Biochemist: The target is a DUF4384 domain-containing protein from Paracoccus: MIRVLILMLLPGLAWAETRPPTGLLAVASPLPATIPFQVRAPEGQDYAIVLTDPEGARVISAYLRGGSVLRLLVPPGDHRLTVAPGPPEDWQGPEDLFGAPAATLPGPLPFRIANNRREGQSITLERAADGLRIGDRQDRTTCQIAEWSTERVTKTTPLGTELRWLDPELSTRSRPCD

The starting minibinder is: MLKKKLFYLPNGDVLVTIKKPNKRKVKDILKDTLRENGLNPEDYEITSPFADPIPGGYYFEFVLERK

This is the structural model for those sequences.
């Protein structure tokens, strides 16, 4: 028996994490994730984008390759944005991120369902002297509405009798927000 | 295929999701969903109805406020 088996147990081979594509990592909220959230960040590194609730519990997390655009649907709530930047080669997975502490940015960011709208956020992250900051923020909304209508329906029977009734019909419309 | 769920939002409002219903029965399914969760439909008002297209049908989402 040769001692070659010891080399097969090296921890580094078992724990390497592939660089994720820009996109969702995990959802921890039971609420449906339907509200738009968009993030841009500078080239030169990657980012773990983490939304937390007021108690600091994770709501949703995603990976953002620097210079690309993250587009998510998120659960409703007032969420704080926590960002962990790092080079792709430092990625350790959804729990440990880049192996360094993440920074919670000033907030919260509101994600609301109100007034027939799903009201989300679009942000651009920027480098500052003391780390990352939100350099530009805009509301991002979806205005797809279900409407109820009543249609008069008329059908002629095989005996020639005309039948008329009111048939409730649910109509759907996607509309740009103002 | 039909899936229906009820959630409570942080502000106390009720959120109901209904996947792939018969469109003509959505309102009845909403009332049934409330009743199945111990809520009286007469105590609630729809404040935000949504319908999103999905593969194989529609995803409906209703926010309801207690009257």
């Amino acid at each position: 028996m040769i001692r070659v088996l010891i080399l097969m147990l090296l921890p580094g081979l078992a724990w390497a994490e592939t660089r994720p594509p820009t996109g969702l990592l995990a959802v921890a909220s039971p609420l449906p994730a339907t509200i738009p959230f968009q993030v841009r960040a500078p080239e030169g590194q990657d980012y773990a984008i983490v939304l937390t609730d007021p108690e600091g519990a994770r709501v949703i997390s995603a990976y953002l390759r620097g210079g690309s655009v993250l587009r998510l649907l998120v659960p409703p709530g007032d969420h704080r944005l926590t960002v962990a930047p790092g080079p792709p080669e430092d990625w350790q997975g959804p729990e440990d991120l880049f192996g360094a502490p993440a920074a919670t940015l000033p907030g919260p960011l509101p994600f609301r369902i109100a007034n027939n709208r799903r009201e989300g956020q679009s942000i651009t992250l920027e480098r500052a002297a003391d780390g990352l900051r939100i350099g530009d923020r805009q509301d991002r909304t979806t205005c797809q509405i279900a409407e109820w209508s009543t249609e008069r329906v008329t059908k002629t029977t095989p005996l020639g009798t005309e039948l008329r009734w009111l048939d409730p019909e649910l109509s759907t419309r996607s509309r740009p927000c103002d | 295929m039909l899936k229906k769920k009820l959630f409570y939002l942080p502000n106390g409002d009720v959120l109901v999701t209904i996947k792939k219903p018969n469109k003509r029965k959505v309102k009845d399914i909403l009332k049934d969903t409330l009743r199945e969760n111990g809520l009286n439909p007469e105590d609630y008002e729809i404040t935000s109805p949504f319908a999103d297209p999905i593969p194989g049908g529609y995803y409906f989402e209703f926010v309801l406020e207690r009257k």

Structural biologist: All structures and mutation effects here are inferred by computation, not measured.

Biochemist: The first mutant is Glu61Gln + Val63Gln, in the binder's fourth strand. Glu61 forms a salt bridge with the target's Arg118, and Val63 packs against its Ile113. What happens?

Structural biologist: The modelled interaction gets stronger, and both mutations stay. The binder shifts, with Gln61 hydrogen-bonding to the target's Thr34 and Arg118, and Gln63 to the backbone of Ile113. The amides may suit this partly polar surface, though neither is tested alone.

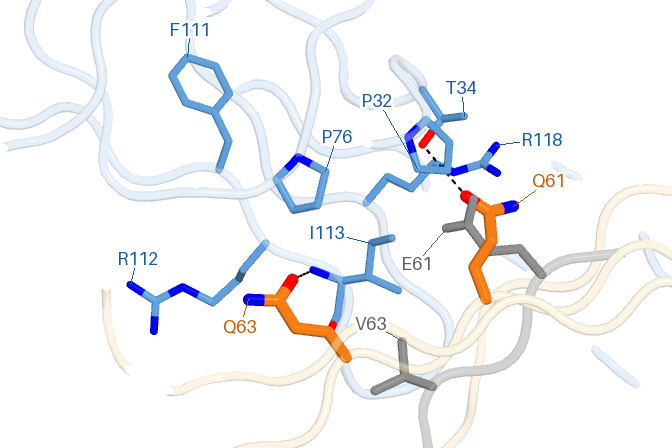
Glu61Gln + Val63Gln near the target's Thr34, Ile113 and Arg118, with old side chains gray, new ones orange and target residues blue. These views use one predicted model apiece and draw its polar contacts as dashes; the description keeps to bonds found in a majority of the models.

Biochemist: What about Pro53Leu + Gln61Leu? Pro53, in the third strand, grazes the target's Thr172, while Gln61 makes those hydrogen bonds.

Structural biologist: Predicted binding is far weaker, with no reliable placement of the binder. Leucine cannot make the glutamine's hydrogen bonds, and removing proline may loosen the backbone.

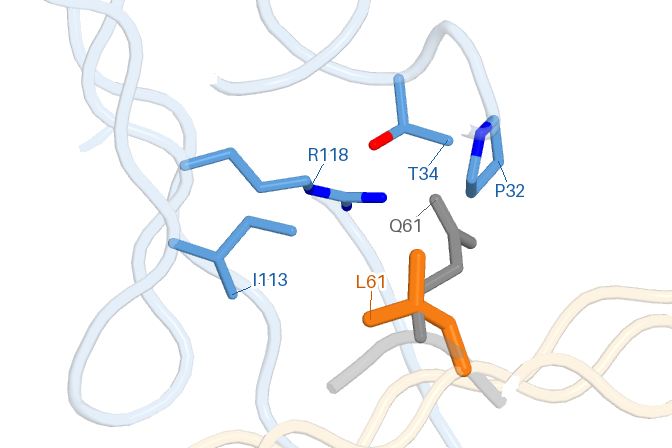
Gln61Leu near the target's Thr34, Ile113 and Arg118.

Biochemist: And Phe7Met + Gln63Leu? Phe7, in the first strand, rests on the target's Leu31 and Pro32; Gln63 meets its Arg112 and Ile113.

Structural biologist: The modelled interface deteriorates sharply, leaving the pose uncertain. Flexible methionine may cover that nonpolar loop less well than a ring, but either mutation could be responsible.

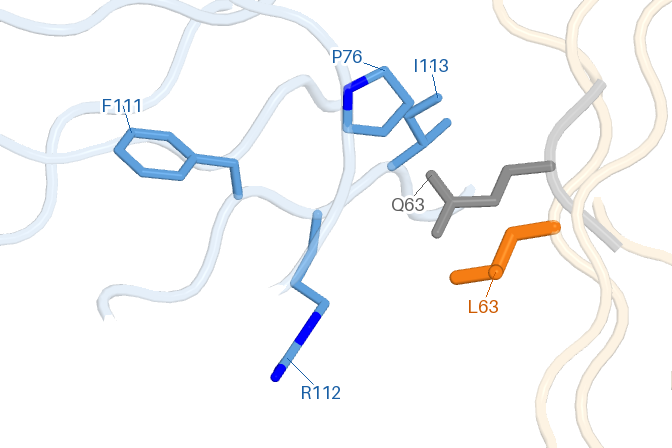
Gln63Leu near the target's Arg112 and Ile113.

Biochemist: Pro49Met changes a third-strand residue whose backbone hydrogen-bonds to the target's Asn116. How does it fare?

Structural biologist: It is predicted to strengthen binding and joins the best design so far. That bond persists, the binder's Ser48 gains hydrogen bonds to the backbone of the target's Asn115 and Asn116, and its Phe50 reaches Ile113. Removing proline's constraint probably lets the strand settle better.

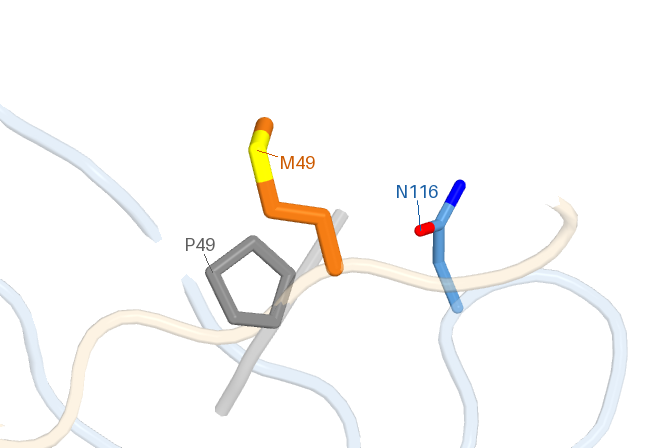
Pro49Met beside the target's Asn116.

Biochemist: Then Ser48Asn + Gln63Met? Ser48 makes those bonds, and Gln63 binds the backbone of the target's Ile113.

Structural biologist: This mutant is predicted to bind much more weakly, and no dependable pose emerges. Asparagine may fit poorly where a small hydroxyl meets the target's backbone, although methionine could contribute.

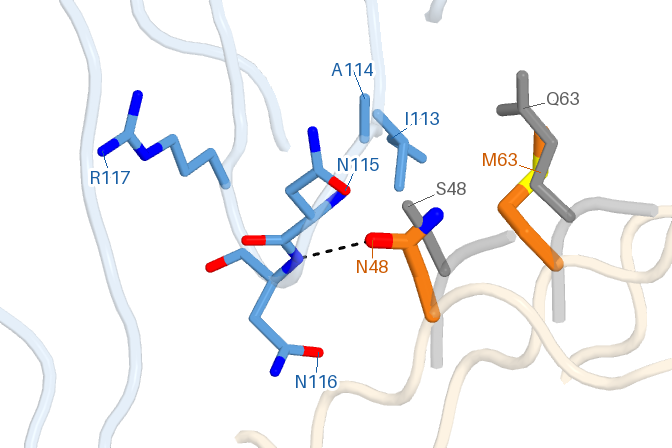
Ser48Asn + Gln63Met near the target's Ile113, Asn115 and Asn116.

Biochemist: In Phe7Ile + Leu15Phe, Phe7 covers the target's Pro30, Leu31 and Pro32, and second-strand Leu15 touches Pro32. What follows?

Structural biologist: The modelled interaction gets weaker. Ile7 makes no consistent contact, while Phe15 meets the target's Pro32 and Pro76. The binder shifts, pulling Phe50 off the target's Ile113 and Asn116, so reshaping one patch seems to disturb another.

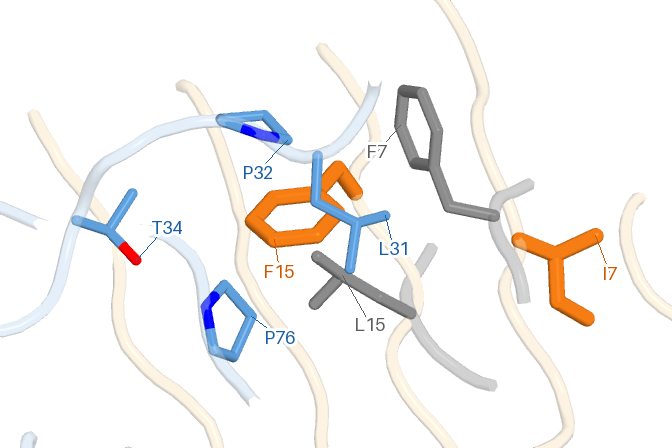
Phe7Ile + Leu15Phe near the target's Leu31, Pro32 and Pro76, with the old binder laid onto the new pose.

Biochemist: How about Ser48Thr + Gln63Leu? Both original residues hydrogen-bond to the target's backbone, Ser48 at Asn115 and Asn116, Gln63 at Ile113.

Structural biologist: The pair is predicted to weaken binding. Thr48 keeps serine's bonds, and both new residues touch the target's Ile113, but Leu63 cannot bond to its backbone. The contacts don't clearly explain the decline.

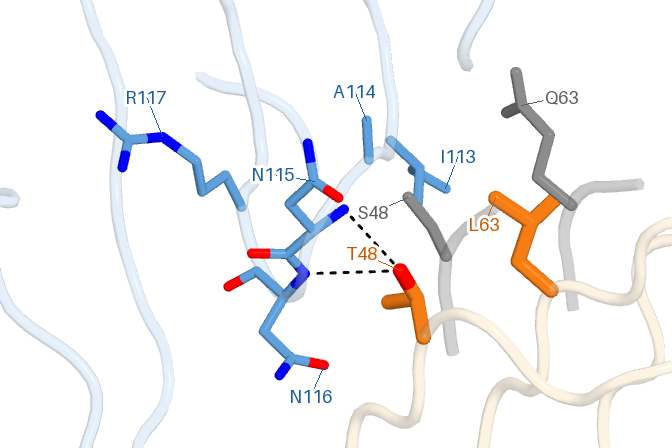
Ser48Thr + Gln63Leu near the target's Ile113, Asn115 and Asn116.

Biochemist: What does Leu15Gln do, given that the leucine lies against the target's Pro32?

Structural biologist: The modelled interface deteriorates badly, and the binder has no convincing position. A polar amide probably suits the proline ring poorly, and may also unsettle the binder's own packing.

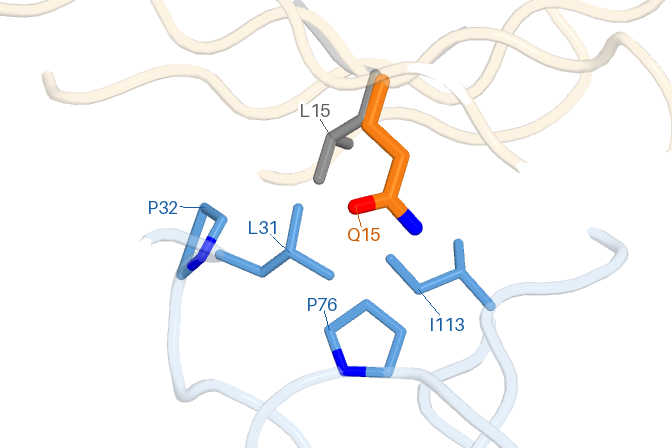
Leu15Gln near the target's Leu31 and Pro32, with the mutant laid onto the earlier pose.

Biochemist: Gln63Glu puts a charge on the residue that hydrogen-bonds to the backbone of the target's Ile113. And the prediction?

Structural biologist: The modelled interaction is essentially unchanged, so glutamine stays. Glu63 still packs against Ile113 without the hydrogen bond, suggesting that bond is dispensable.

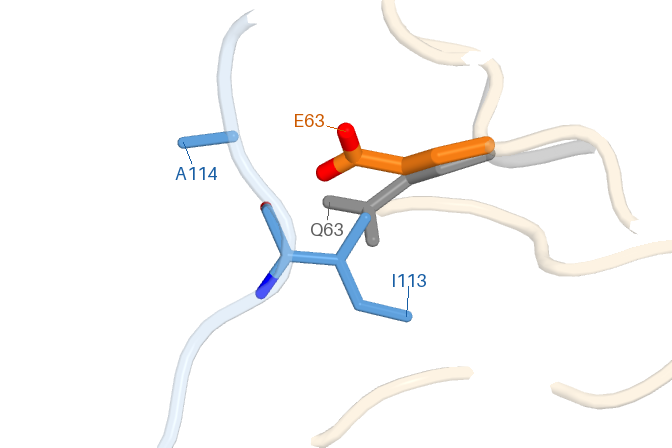
Gln63Glu near the target's Ile113 and Ala114.

Biochemist: Consider Leu9Arg + Phe50Tyr. First-strand Leu9 touches the target's Leu31, and third-strand Phe50 nestles among its Ile113, Asn116, Arg117, Arg118 and Gln144.

Structural biologist: Predicted binding weakens greatly, with no trustworthy pose. Arginine brings charge to a nonpolar contact, and tyrosine's hydroxyl may crowd the ring's site. Either could account for it.

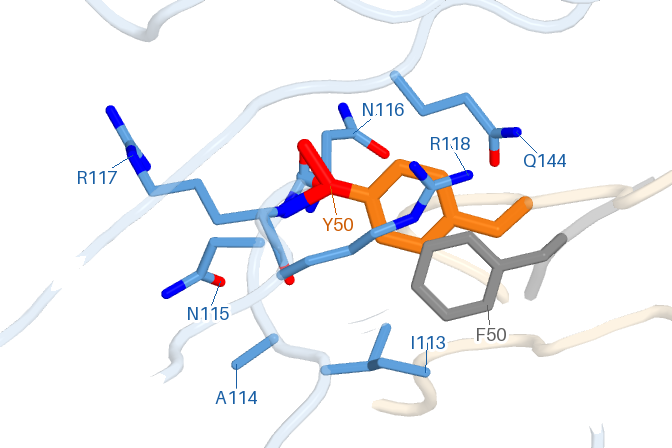
Phe50Tyr among the target's Ile113, Asn116, Arg117, Arg118 and Gln144.

Biochemist: And Leu9Gln + Phe50Leu, replacing the same residues with those same contacts?

Structural biologist: The modelled interaction gets far weaker, and the placement is again uncertain. Glutamine probably matches the target's Leu31 poorly, while leucine lacks phenylalanine's broad, flat face.

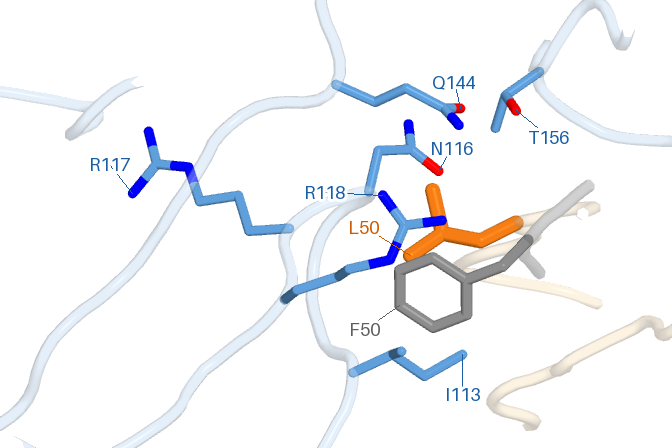
Phe50Leu near the target's Ile113, Arg118 and Gln144.

Biochemist: What of Thr47Glu + Gln63Tyr? Thr47, in the third strand, only brushes the target's Asn115 and Asn116, while Gln63 contacts its Ile113.

Structural biologist: The modelled interface improves, and both are carried forward. Glu47 packs against the target's Ala114 and hydrogen-bonds to the backbone of Asn115; Tyr63 lies on Ile113. The added anchor and the broad ring may each help.

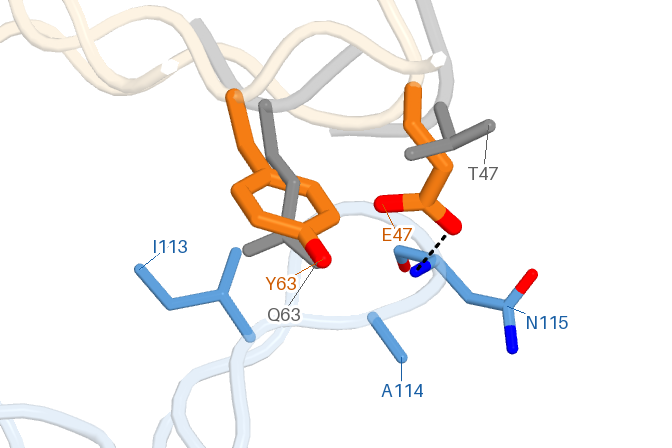
Thr47Glu + Gln63Tyr near the target's Ile113, Ala114 and Asn115.

Biochemist: How does Leu15Gln behave in this updated design, where leucine still touches the target's Pro32?

Structural biologist: It is predicted to bind more weakly than the best design so far. This time the pose holds and Gln15 touches Pro32, but a nonpolar side chain still seems the better match.

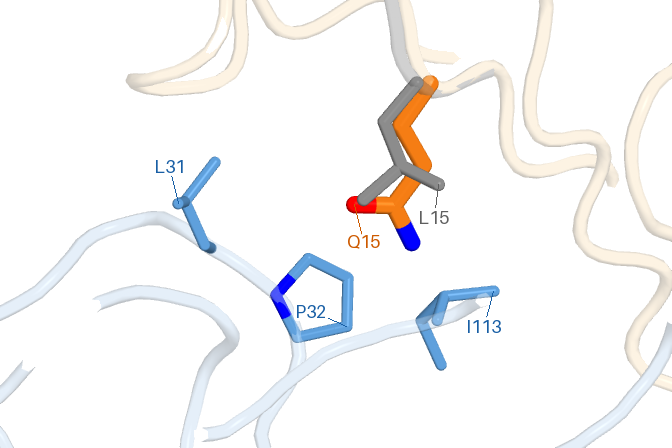
Leu15Gln near the target's Leu31, Pro32 and Ile113.

Biochemist: Take Thr17Val + Gln61His. Second-strand Thr17 sits against the target's Pro32, and Gln61 hydrogen-bonds to its Arg118.

Structural biologist: The mutant is predicted to bind more tightly and becomes the best design so far. Val17 only skims the target's Pro32, while His61 packs against it and gives up the Arg118 bond. Ring contact with proline may help, or valine may stabilize the strand.

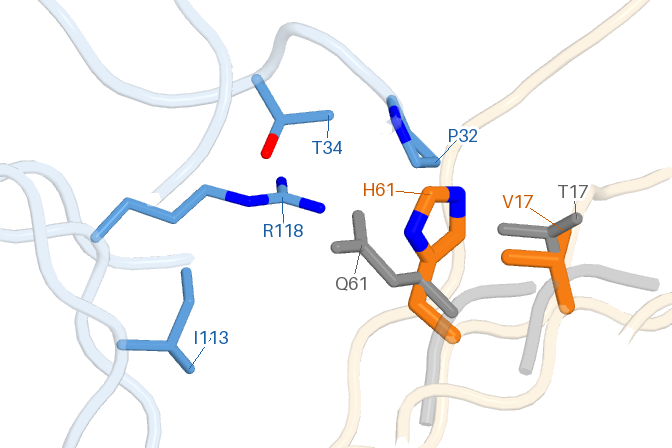
Thr17Val + Gln61His near the target's Pro32, Thr34 and Arg118.

Biochemist: What about Phe50Ala + Ala51Leu? Phe50 fills its site by the target's Ile113 and Arg118, and Ala51's backbone hydrogen-bonds to the target's Gln144 and Thr172.

Structural biologist: The modelled interface deteriorates severely. Leu51 packs against the target's Leu170 and Thr172, but Ala50 scarcely reaches Arg118, and the binder's Asp52 loses its salt bridge to that arginine. The new packing probably cannot make up for the vacated site.

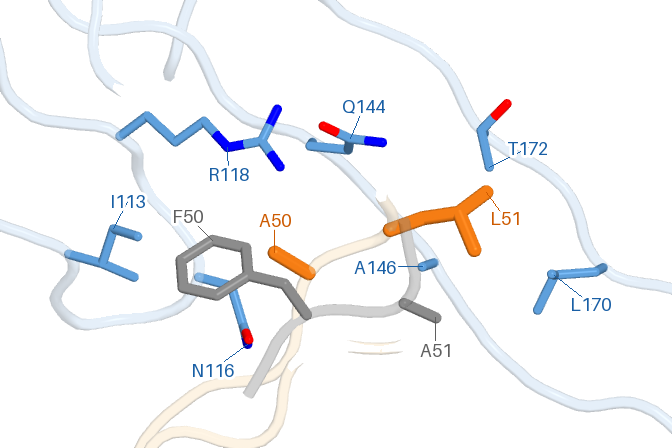
Phe50Ala + Ala51Leu near the target's Arg118, Gln144, Leu170 and Thr172.

Biochemist: And Phe50Ile + Tyr63Val, replacing two rings that both touch the target's Ile113?

Structural biologist: They are predicted to weaken binding substantially. Both replacements still meet Ile113, but Ile50 misses the target's Gln144, and the binder's Asp52 loses its hydrogen bond there. The smaller, branched side chains probably fill the surface less well.

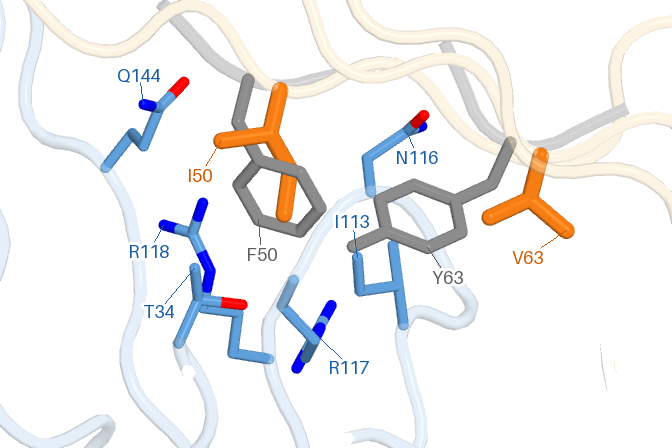
Phe50Ile + Tyr63Val near the target's Ile113, Arg118 and Gln144.

Biochemist: What happens with Phe50Lys + Ala51Leu, where both original residues contact the target's Gln144 and Phe50 also lies against its Arg117 and Arg118?

Structural biologist: The modelled interaction gets much weaker, with no credible pose. Lysine removes the ring and places positive charge near arginines, a likely mismatch, though leucine may share the blame.

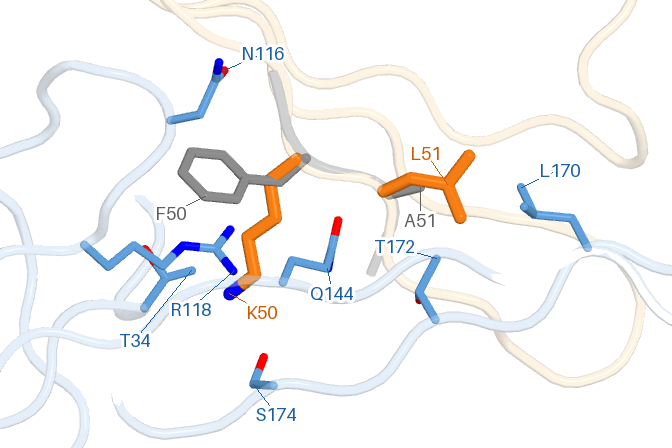
Phe50Lys + Ala51Leu near the target's Arg118, Gln144 and Thr172, with the mutant laid onto the earlier pose.

Biochemist: Which design comes out best overall?

Structural biologist: The one carrying Thr17Val + Thr47Glu + Pro49Met + Glu61His + Val63Tyr. It has a confidently modelled interface and is predicted to bind far more tightly than the start: MLKKKLFYLPNGDVLVVIKKPNKRKVKDILKDTLRENGLNPEDYEIESMFADPIPGGYYFHFYLERK

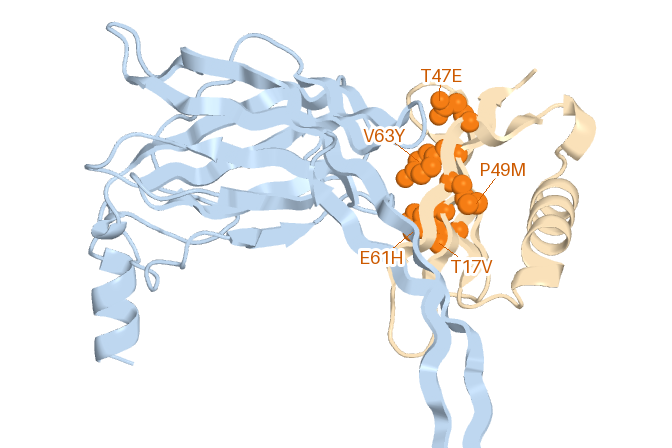
The final complex, with the target pale blue, the binder pale orange and side chains that differ from the start as orange spheres.

Biochemist: So what does this target want from a binder?

Structural biologist: The predictions favor a strand that combines hydrogen bonding with aromatic packing. On the binder, Glu47 and a small Ser48 engage the target's backbone around Asn115, and methionine beats proline at position 49. Phe50 sits among the target's Ile113, Arg118 and Gln144, with Ala51 and Asp52 bonding alongside and Tyr58 holding the target's Leu170 to Thr172.

They also favor nonpolar cover for the target's Leu31 and Pro32 from the binder's Phe7, Leu9 and Leu15. His61 against the target's Pro32 and Tyr63 against its Ile113 fit well, though each arrives with another mutation.

The clearest thing to avoid is a polar glutamine at binder position 15. Replacing Phe7, Leu9, Ser48 or especially Phe50 also looks risky, since every such mutant has weaker predicted binding, although each carries a second change.